The target is an FMN-binding domain-containing protein from Fusobacteriaceae, possibly a single domain of it.

Target sequence: MKKILIVVGILSGISAFAADHRDGTYRGVFVSGQETQTEVQFKLKNDIVSNTRFRTLQYKGKNYLKDKNLENIKNEYLAALKATEGKNINDAKEMLYSPEKIEMAGATVRASKIRAAMQNALNSGVYKPDNK

Starting nanobody, numbered sequentially along the chain, as is the target: QVQLVETGGGLVQAGGSLRLSCAASGNIFDIDEMGWYRQAPGKQRELVAAIADDGFIDYADSVQGRFTISRDNAKNAVYLQMNSLTPEDTAVYFCNAESEGPKGFIREKPYWGQGTQVTVSS

The predicted pose of the binder on its target:
């Protein structure tokens, strides 16, 4: 078949990079046992992260989103998540591998869970609501 | 059990406005997010706007700047002001409510209204 253009197009299948992610809302989760769950939601537009939110933030059975006594720890998670906004999704994930570069105390411990949840979201694709 | 009742749909000319309302009733526990989704014939249901109890708001790009979601927590109600409507906004609009489960591990399935038709004529 077309030997040059089609092969270049296929090898340029780094399309996973160049138009890697459809624009839309993404939801992803990190789960460890029944007592730890981190669920994030974010929007991608041209691979740029925006509008980030935790939908679930549970650690050792404690709900960090709703328990006012855990607000300081919640804010550490939020700091790491909000630091991803405005970045290309690949840069956001790279930043979360190096959480010491995030200018907020305590962000280091939380970054790996957020990174895992964001990767899970990318693997799942754009969120499509189920009417069940 | 939670029931969602939508009102405010109808037929409107392009450029016009509609305001949708949705009230939740029944055994309402800790609804943390309400919103509006829409489905046109032959298309998948898509997000229009969502609002959470912590002040988080999200809009689909196609409606940003034209639609405004708001919430009245005392009434467990959500509203969608739709301005500058175009025929591409024609769809059935569904109210949605979600809550995190008691321990935050297993989310309850979303509650959905029956939908209200919005038709925008050219």

All structures and effects on binding described here are computed predictions, not laboratory measurements.

What happens to binding when the nanobody carries Glu100→Ala? Predicted binding stays about level. In CDR3, Glu100 hydrogen-bonds to the target's Asn63, whereas alanine makes no lasting contact. The binder's Gln44 also loses its hydrogen bond to the target's Lys128. Both bonds seem dispensable, and the starting design is kept.

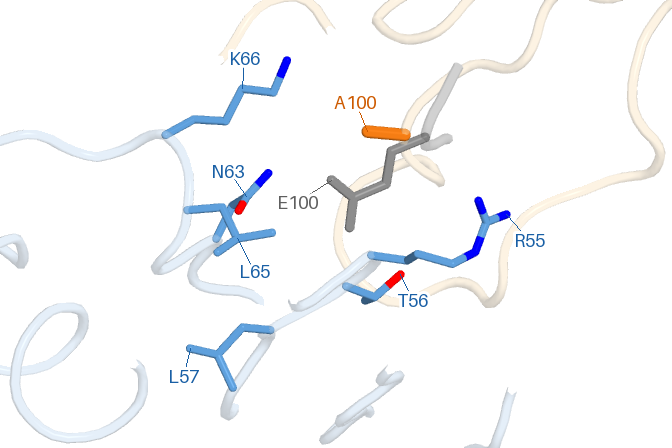
Glu100→Ala near the target's Arg55, Asn63 and Lys66, with the old side chain gray, the new one orange and target residues blue. Only one of the repeated predictions is pictured each time, with dashes for its possible hydrogen bonds; some don't hold up in repeat predictions, and the text doesn't count them.

Does Asp58→Ala/Arg107→Val favour binding or disfavour it? It strongly disfavours it in the prediction, which finds no reliable binding position. Asp58 in CDR2 had formed a salt bridge with the target's Lys43 and a hydrogen bond with Asn51. Arg107 in CDR3 had rested against the target's Arg55 and bonded to its backbone, despite their matching charges. Neither nonpolar replacement can supply those polar bonds, but the two effects cannot be separated.

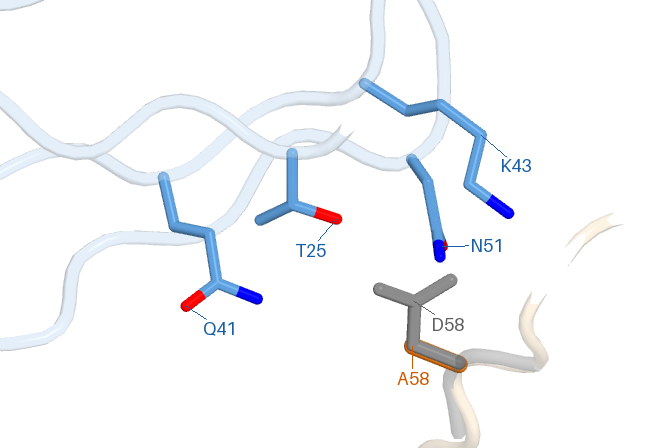
Asp58→Ala, overlaid on the earlier pose, beside the target's Lys43 and Asn51.

Gain, loss or no change from Asp32→Tyr/Asp58→Leu/Tyr59→Phe? A large predicted loss, with no dependable complex. Asp32 in CDR1 only grazed the target's Arg53 and Lys66. Tyr59 in CDR2 bonded to the target's Lys43 through its backbone, which phenylalanine could also do. That makes Leu58 a natural suspect, since it has roughly aspartate's shape without its charge.

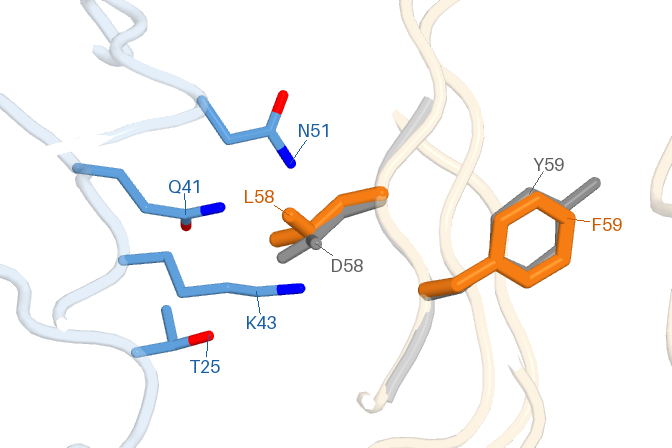
Asp58→Leu/Tyr59→Phe, overlaid on the earlier pose, near the target's Lys43 and Asn51.

How would you describe the impact of Lys103→Leu/Pro110→Glu on binding? Very negative, most likely, as the mutant cannot be placed on the target with confidence. The original CDR3 residues only brush the target, Lys103 at Gln58 and Pro110 at Lys132, so contacts do not explain this. Perhaps the loop's shape depends on one of them.

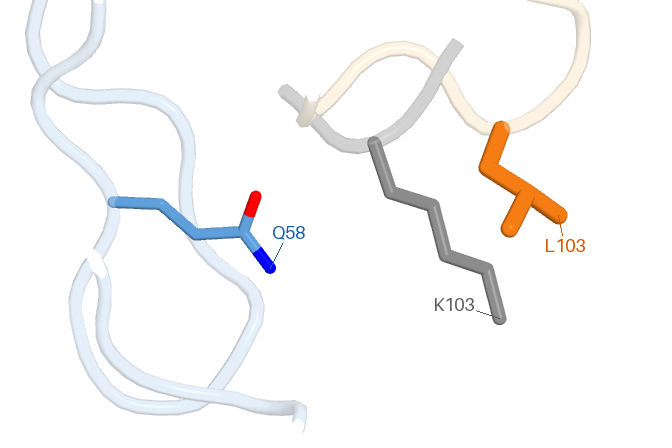
Lys103→Leu, overlaid on the earlier pose, beside the target's Gln58.

Does Glu98→Tyr hurt binding? Yes, it is predicted to. Glu98 in CDR3 forms salt bridges with the target's Arg27 and Arg55, while tyrosine offers neutral hydrogen bonds to Arg27 and Tyr127. Elsewhere, the binder's Asp32 gains a salt bridge to the target's Lys66, and its Phe105 loses a backbone bond to the target's Gln37. The arginine pair appears to prefer a negative partner.

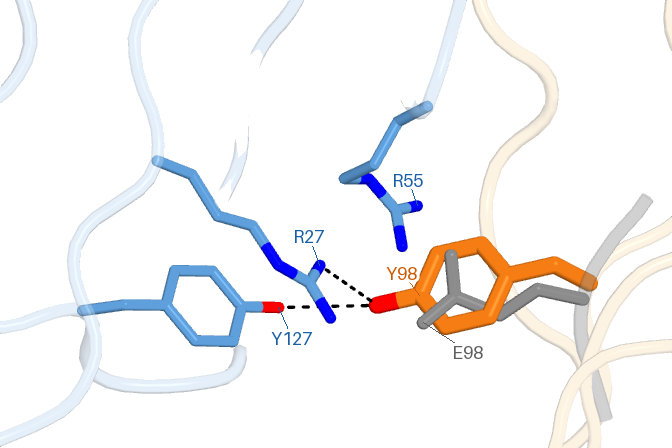
Glu98→Tyr among the target's Arg27, Arg55 and Tyr127.

What happens when the binder carries Asp58→Tyr alone? Binding probably deteriorates sharply, and no credible pose remains. A bulky, neutral ring replaces the small acid that engaged the target's Lys43 and Asn51. This single change shows that disturbing position 58 can be enough to undo the modelled complex.

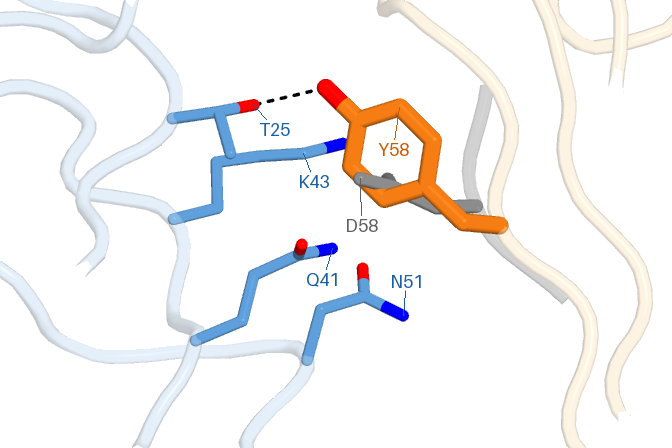
Asp58→Tyr with the target's Thr25, Gln41, Lys43 and Asn51.

Does Glu33→Thr/Pro102→Gly/Phe105→Ile favour binding or disfavour it? It favours predicted binding, and this mutant becomes the best design so far. In CDR1, Thr33 gives up glutamate's salt bridges to the target's Arg27, Arg53 and Arg55, but neighbouring Asp32 now pairs with Arg53. In CDR3, Pro102 had no stable contact, whereas Gly102 bonds through its backbone to the target's Thr56 and Gln58. Ile105 still leans on the target's Gln34, without phenylalanine's contacts to Val31 and Gln37. The binder's Gly104 moves its backbone bond from the target's Gln58 to Thr36. Glycine's flexibility may help the loop settle, though no change can be credited individually.

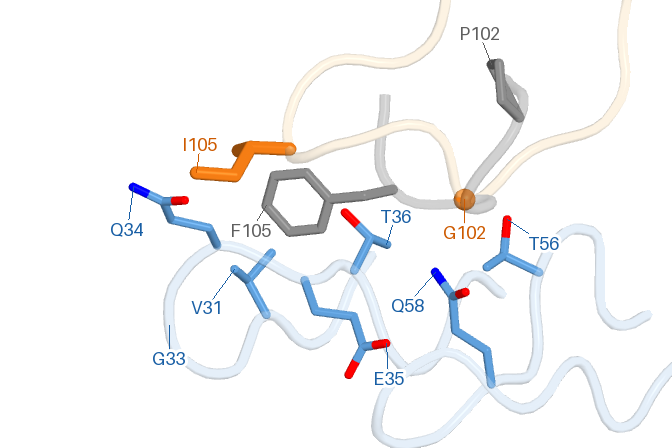
Phe105→Ile and Pro102→Gly, with the old binder overlaid on the new pose, near the target's Val31, Gln34, Thr56 and Gln58.

Gain, loss or no change from Thr33→Glu/Ile57→Thr/Gly104→Pro? A loss, by prediction. Glu33 recovers its salt bridges to the target's arginines, and Thr57 in CDR2 turns a glancing contact with the target's Asn51 into a backbone bond. However, the binder's Asp32 and Asp54 lose the target's Arg53, and its Asp61 loses the target's Lys45. Pro104, which stiffens the loop and lacks a backbone NH, drops glycine's bond to the target's Thr36. Adding an acid may simply displace others from the same partner.

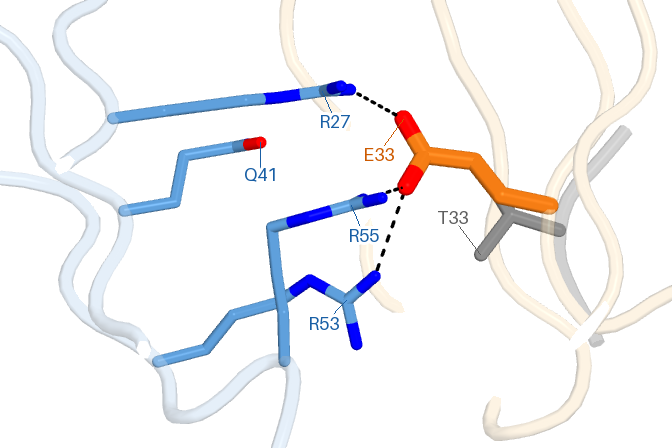
Thr33→Glu facing the target's Arg27, Arg53 and Arg55.

How would you describe the impact of Phe56→Tyr? Negative, most likely. Either ring at this CDR2 position lies against the target's Asn51 and Arg53, and tyrosine adds a hydrogen bond to Gln41. The contacts offer no clear reason for the decline, although the hydroxyl may cost more to remove from water than its bond repays.

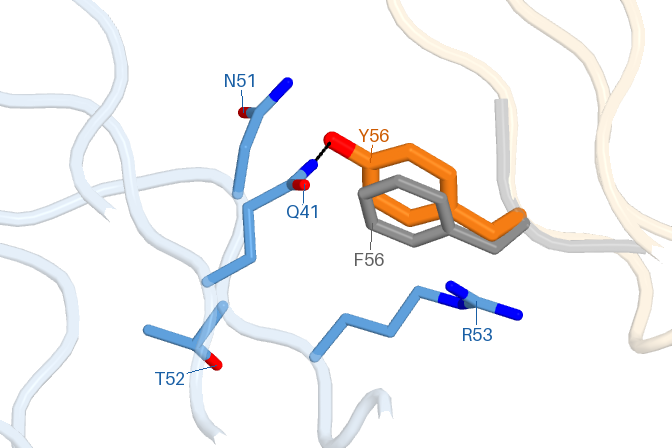
Phe56→Tyr beside the target's Gln41, Asn51 and Arg53.

Does Gly101→Arg hurt binding? No, predicted binding is essentially unchanged, and the mutant is not kept. Glycine at this CDR3 position hardly reaches the target. Arginine lies along the target's Thr36 and Thr56, hydrogen-bonds to Thr56 and forms a salt bridge with Glu39. Meanwhile, the binder's Gly102 loses its own bond to that threonine, so gains and costs may cancel.

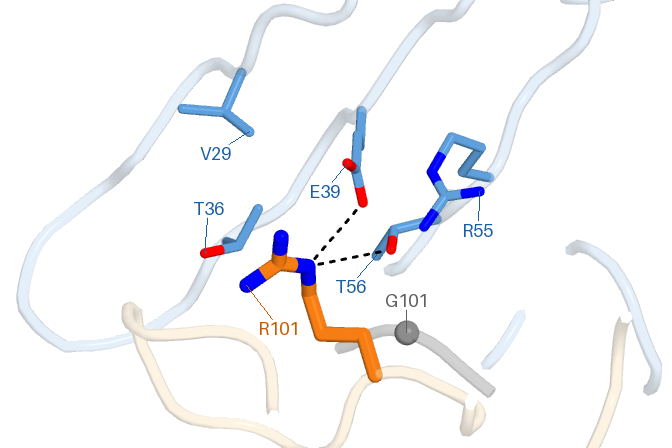
Gly101→Arg near the target's Thr36, Glu39 and Thr56.

What happens when the binder carries Asp58→Asn/Arg107→Glu? Binding probably deteriorates greatly, with no trustworthy pose. Asparagine keeps aspartate's size but cannot form its salt bridge to the target's Lys43. In the best design so far, Arg107 pairs with the target's Glu39 while sitting near Arg27 and Arg55. Glutamate might suit those arginines but would repel Glu39, so either change could contribute.

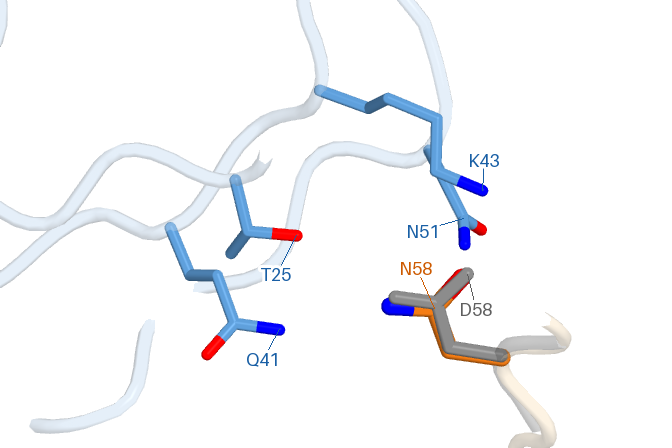
Asp58→Asn, overlaid on the earlier pose, near the target's Lys43 and Asn51.

Does Asp58→Tyr/Arg107→Asp favour binding or disfavour it? It heavily disfavours it in the model, leaving the binder's placement uncertain. Tyr58 again removes the charge facing the target's Lys43, and Asp107 cannot pair with the target's Glu39. Because Tyr58 alone had a similar effect on the starting design, this says little about position 107.

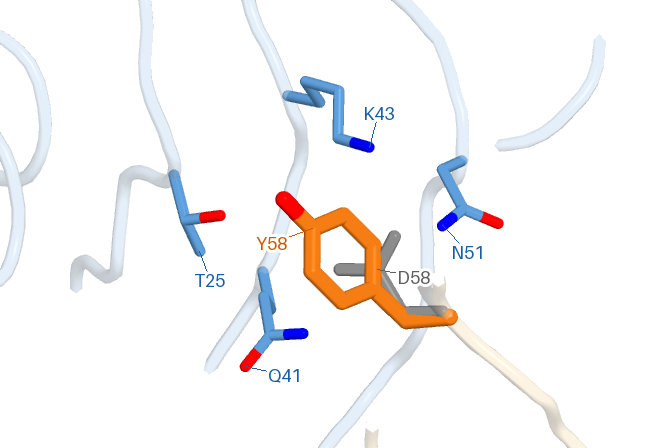
Asp58→Tyr, overlaid on the earlier pose, with the target's Gln41, Lys43 and Asn51.

Gain, loss or no change from Asp53→Pro/Arg107→Lys? No real change is predicted, so neither is carried forward. Asp53 in CDR2 had a salt bridge to the target's Lys66, and Arg107 had one to the target's Glu39. Neither replacement holds a contact, while the binder's Pro110 settles against the target's Pro129 and Asp130. Arg107's contacts thus seem expendable, which points towards position 58 in the mutants that altered both 58 and 107.

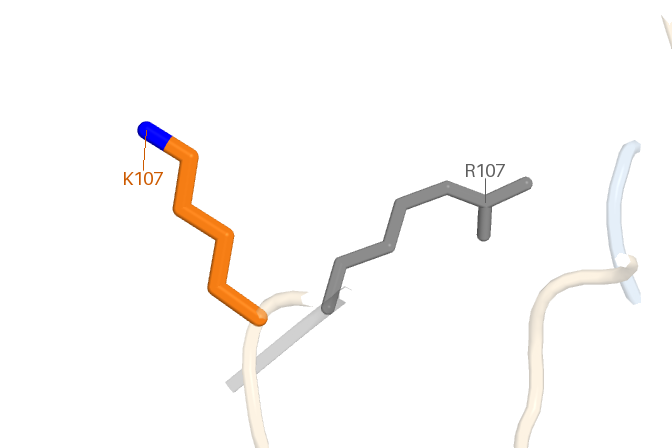
Arg107→Lys, with the old binder overlaid on the new pose and no target residue close enough to draw.

How would you describe the impact of Asp30→Asn/Glu108→Phe? Positive, most likely, and this becomes the best design so far. Position 30 in CDR1 has no lasting contact before or after. Glu108 in CDR3 had none either, but phenylalanine rests on the target's Arg55, and aromatic rings often stack well against arginine. The binder's Ile105 also reaches the target's Val31 and its Asp58 bonds to the target's Thr25, while its Gly102 and Gly104 lose their backbone bonds. The ring is a plausible source of the gain, though it is not tested alone.

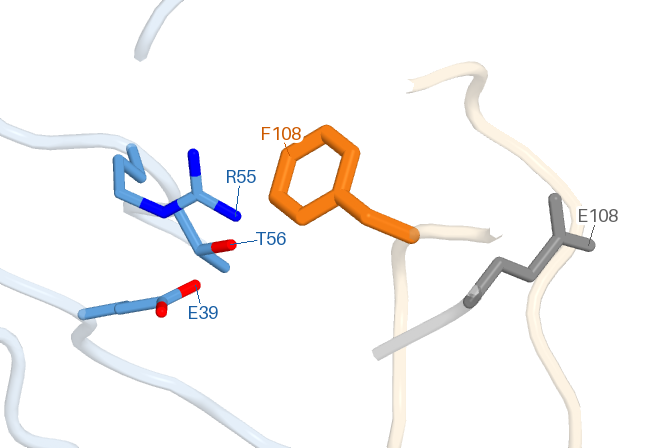
Glu108→Phe beside the target's Glu39, Arg55 and Thr56.

Does Ile28→Thr/Asp32→Glu/Asp58→Asn hurt binding? Yes, badly in the prediction, which yields no convincing complex. Ile28 in CDR1 had no regular contact, and Glu32 keeps the charge that paired with the target's Arg53, on a longer side chain. Asn58 again removes the charge facing the target's Lys43, making it the likeliest cause.

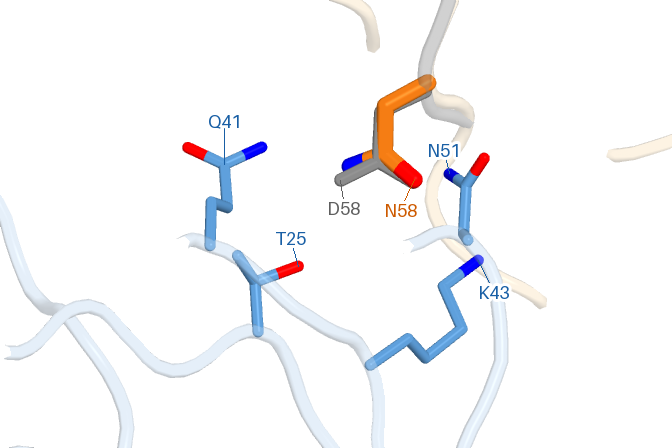
Asp58→Asn, overlaid on the earlier pose, beside the target's Thr25, Lys43 and Asn51.

What happens when the binder carries Asp54→Tyr/Phe108→Asn? Binding probably deteriorates a great deal, and the pose shifts. In CDR2, Tyr54 exchanges a salt bridge to the target's Arg53 for contact with Leu65 and a bond to the backbone of the target's Phe54. Asn108 loses the ring's contact with the target's Arg55. Two holds on the arginine patch go together, and the new contacts apparently cannot compensate.

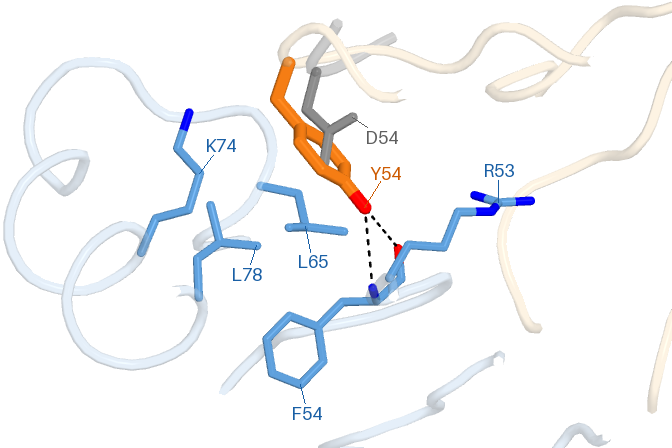
Asp54→Tyr, with the old binder overlaid on the new pose, near the target's Arg53, Phe54 and Leu65.

Does Asp53→His/Asp58→Glu/Glu98→Ala favour binding or disfavour it? It is expected to disfavour it severely, with no reliable pose. Asp53 only skimmed the target's Arg53, but Ala98 cannot keep the salt bridges to the target's Arg27 and Arg55. Glu58 retains its charge, yet may be too long to fit by the target's Lys43 and Asn51. With Glu98 also gone, that remains a guess.

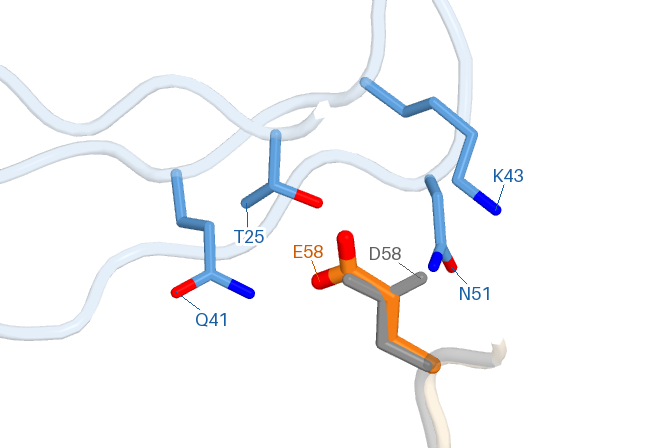
Asp58→Glu, overlaid on the earlier pose, near the target's Thr25, Lys43 and Asn51.

Gain, loss or no change from Ser99→Val? A predicted gain, and the change is kept. Neither residue at this CDR3 position makes lasting contact with the target, so the effect is presumably indirect, with branched valine perhaps steadying the loop. The binder's Asp32 gains a salt bridge to the target's Arg55, and its Ala52 meets the target's Arg53. Some contacts lapse, including that between the binder's Asp61 and the target's Lys43.

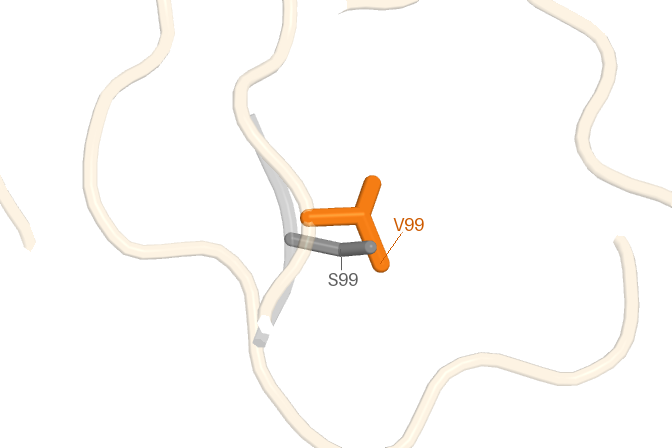
Ser99→Val, with no target residue close enough to draw.

The best design overall carries Asp30→Asn/Glu33→Thr/Ser99→Val/Pro102→Gly/Phe105→Ile/Glu108→Phe. It is predicted to bind far better than the starting nanobody, with a confidently modelled interface.

Final sequence: QVQLVETGGGLVQAGGSLRLSCAASGNIFNIDTMGWYRQAPGKQRELVAAIADDGFIDYADSVQGRFTISRDNAKNAVYLQMNSLTPEDTAVYFCNAEVEGGKGIIRFKPYWGQGTQVTVSS

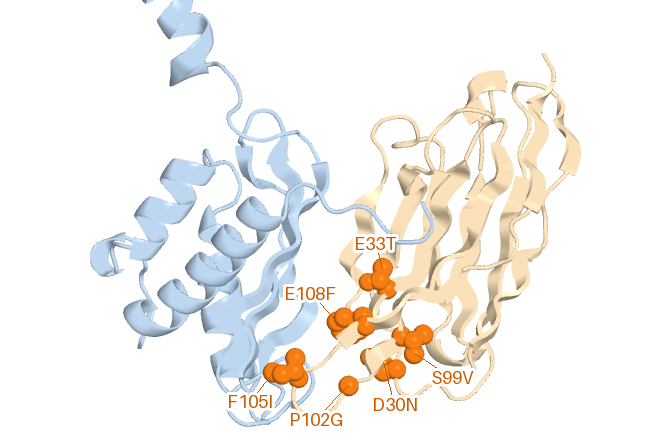
The whole final complex, with the target pale blue, the binder pale orange and side chains that differ from the start as orange spheres.

What does this target want from a binder? The predictions favour well-placed acids against its positively charged strands. The binder's Asp58 should face the target's Lys43 and Asn51: every mutant replacing it fares far worse, although only tyrosine is tested alone. The binder's Glu98 pairs with the target's Arg27 and Arg55, its Asp32 and Asp54 with the target's Arg53, and its Asp61 with the target's Lys45.

Around those charges, the predictions favour nonpolar contacts. The binder's Phe56 covers the target's Asn51 and Arg53, its Phe108 rests on the target's Arg55 and Thr56, and its Ile105 lies by the target's Val31, Gln34 and Gln37. Framework residues Tyr37 and Trp112 meet the target's Pro129. Within CDR3, valine is preferred to serine at 99, and the best design has glycines at 102 and 104.

The predictions argue against tyrosine at binder positions 56, 58 and 98, and against changing Lys103 and Pro110, or Asp54 and Phe108, together. They also caution against judging a design by added bonds, since a new salt bridge or hydrogen bond can leave modelled binding level or worse.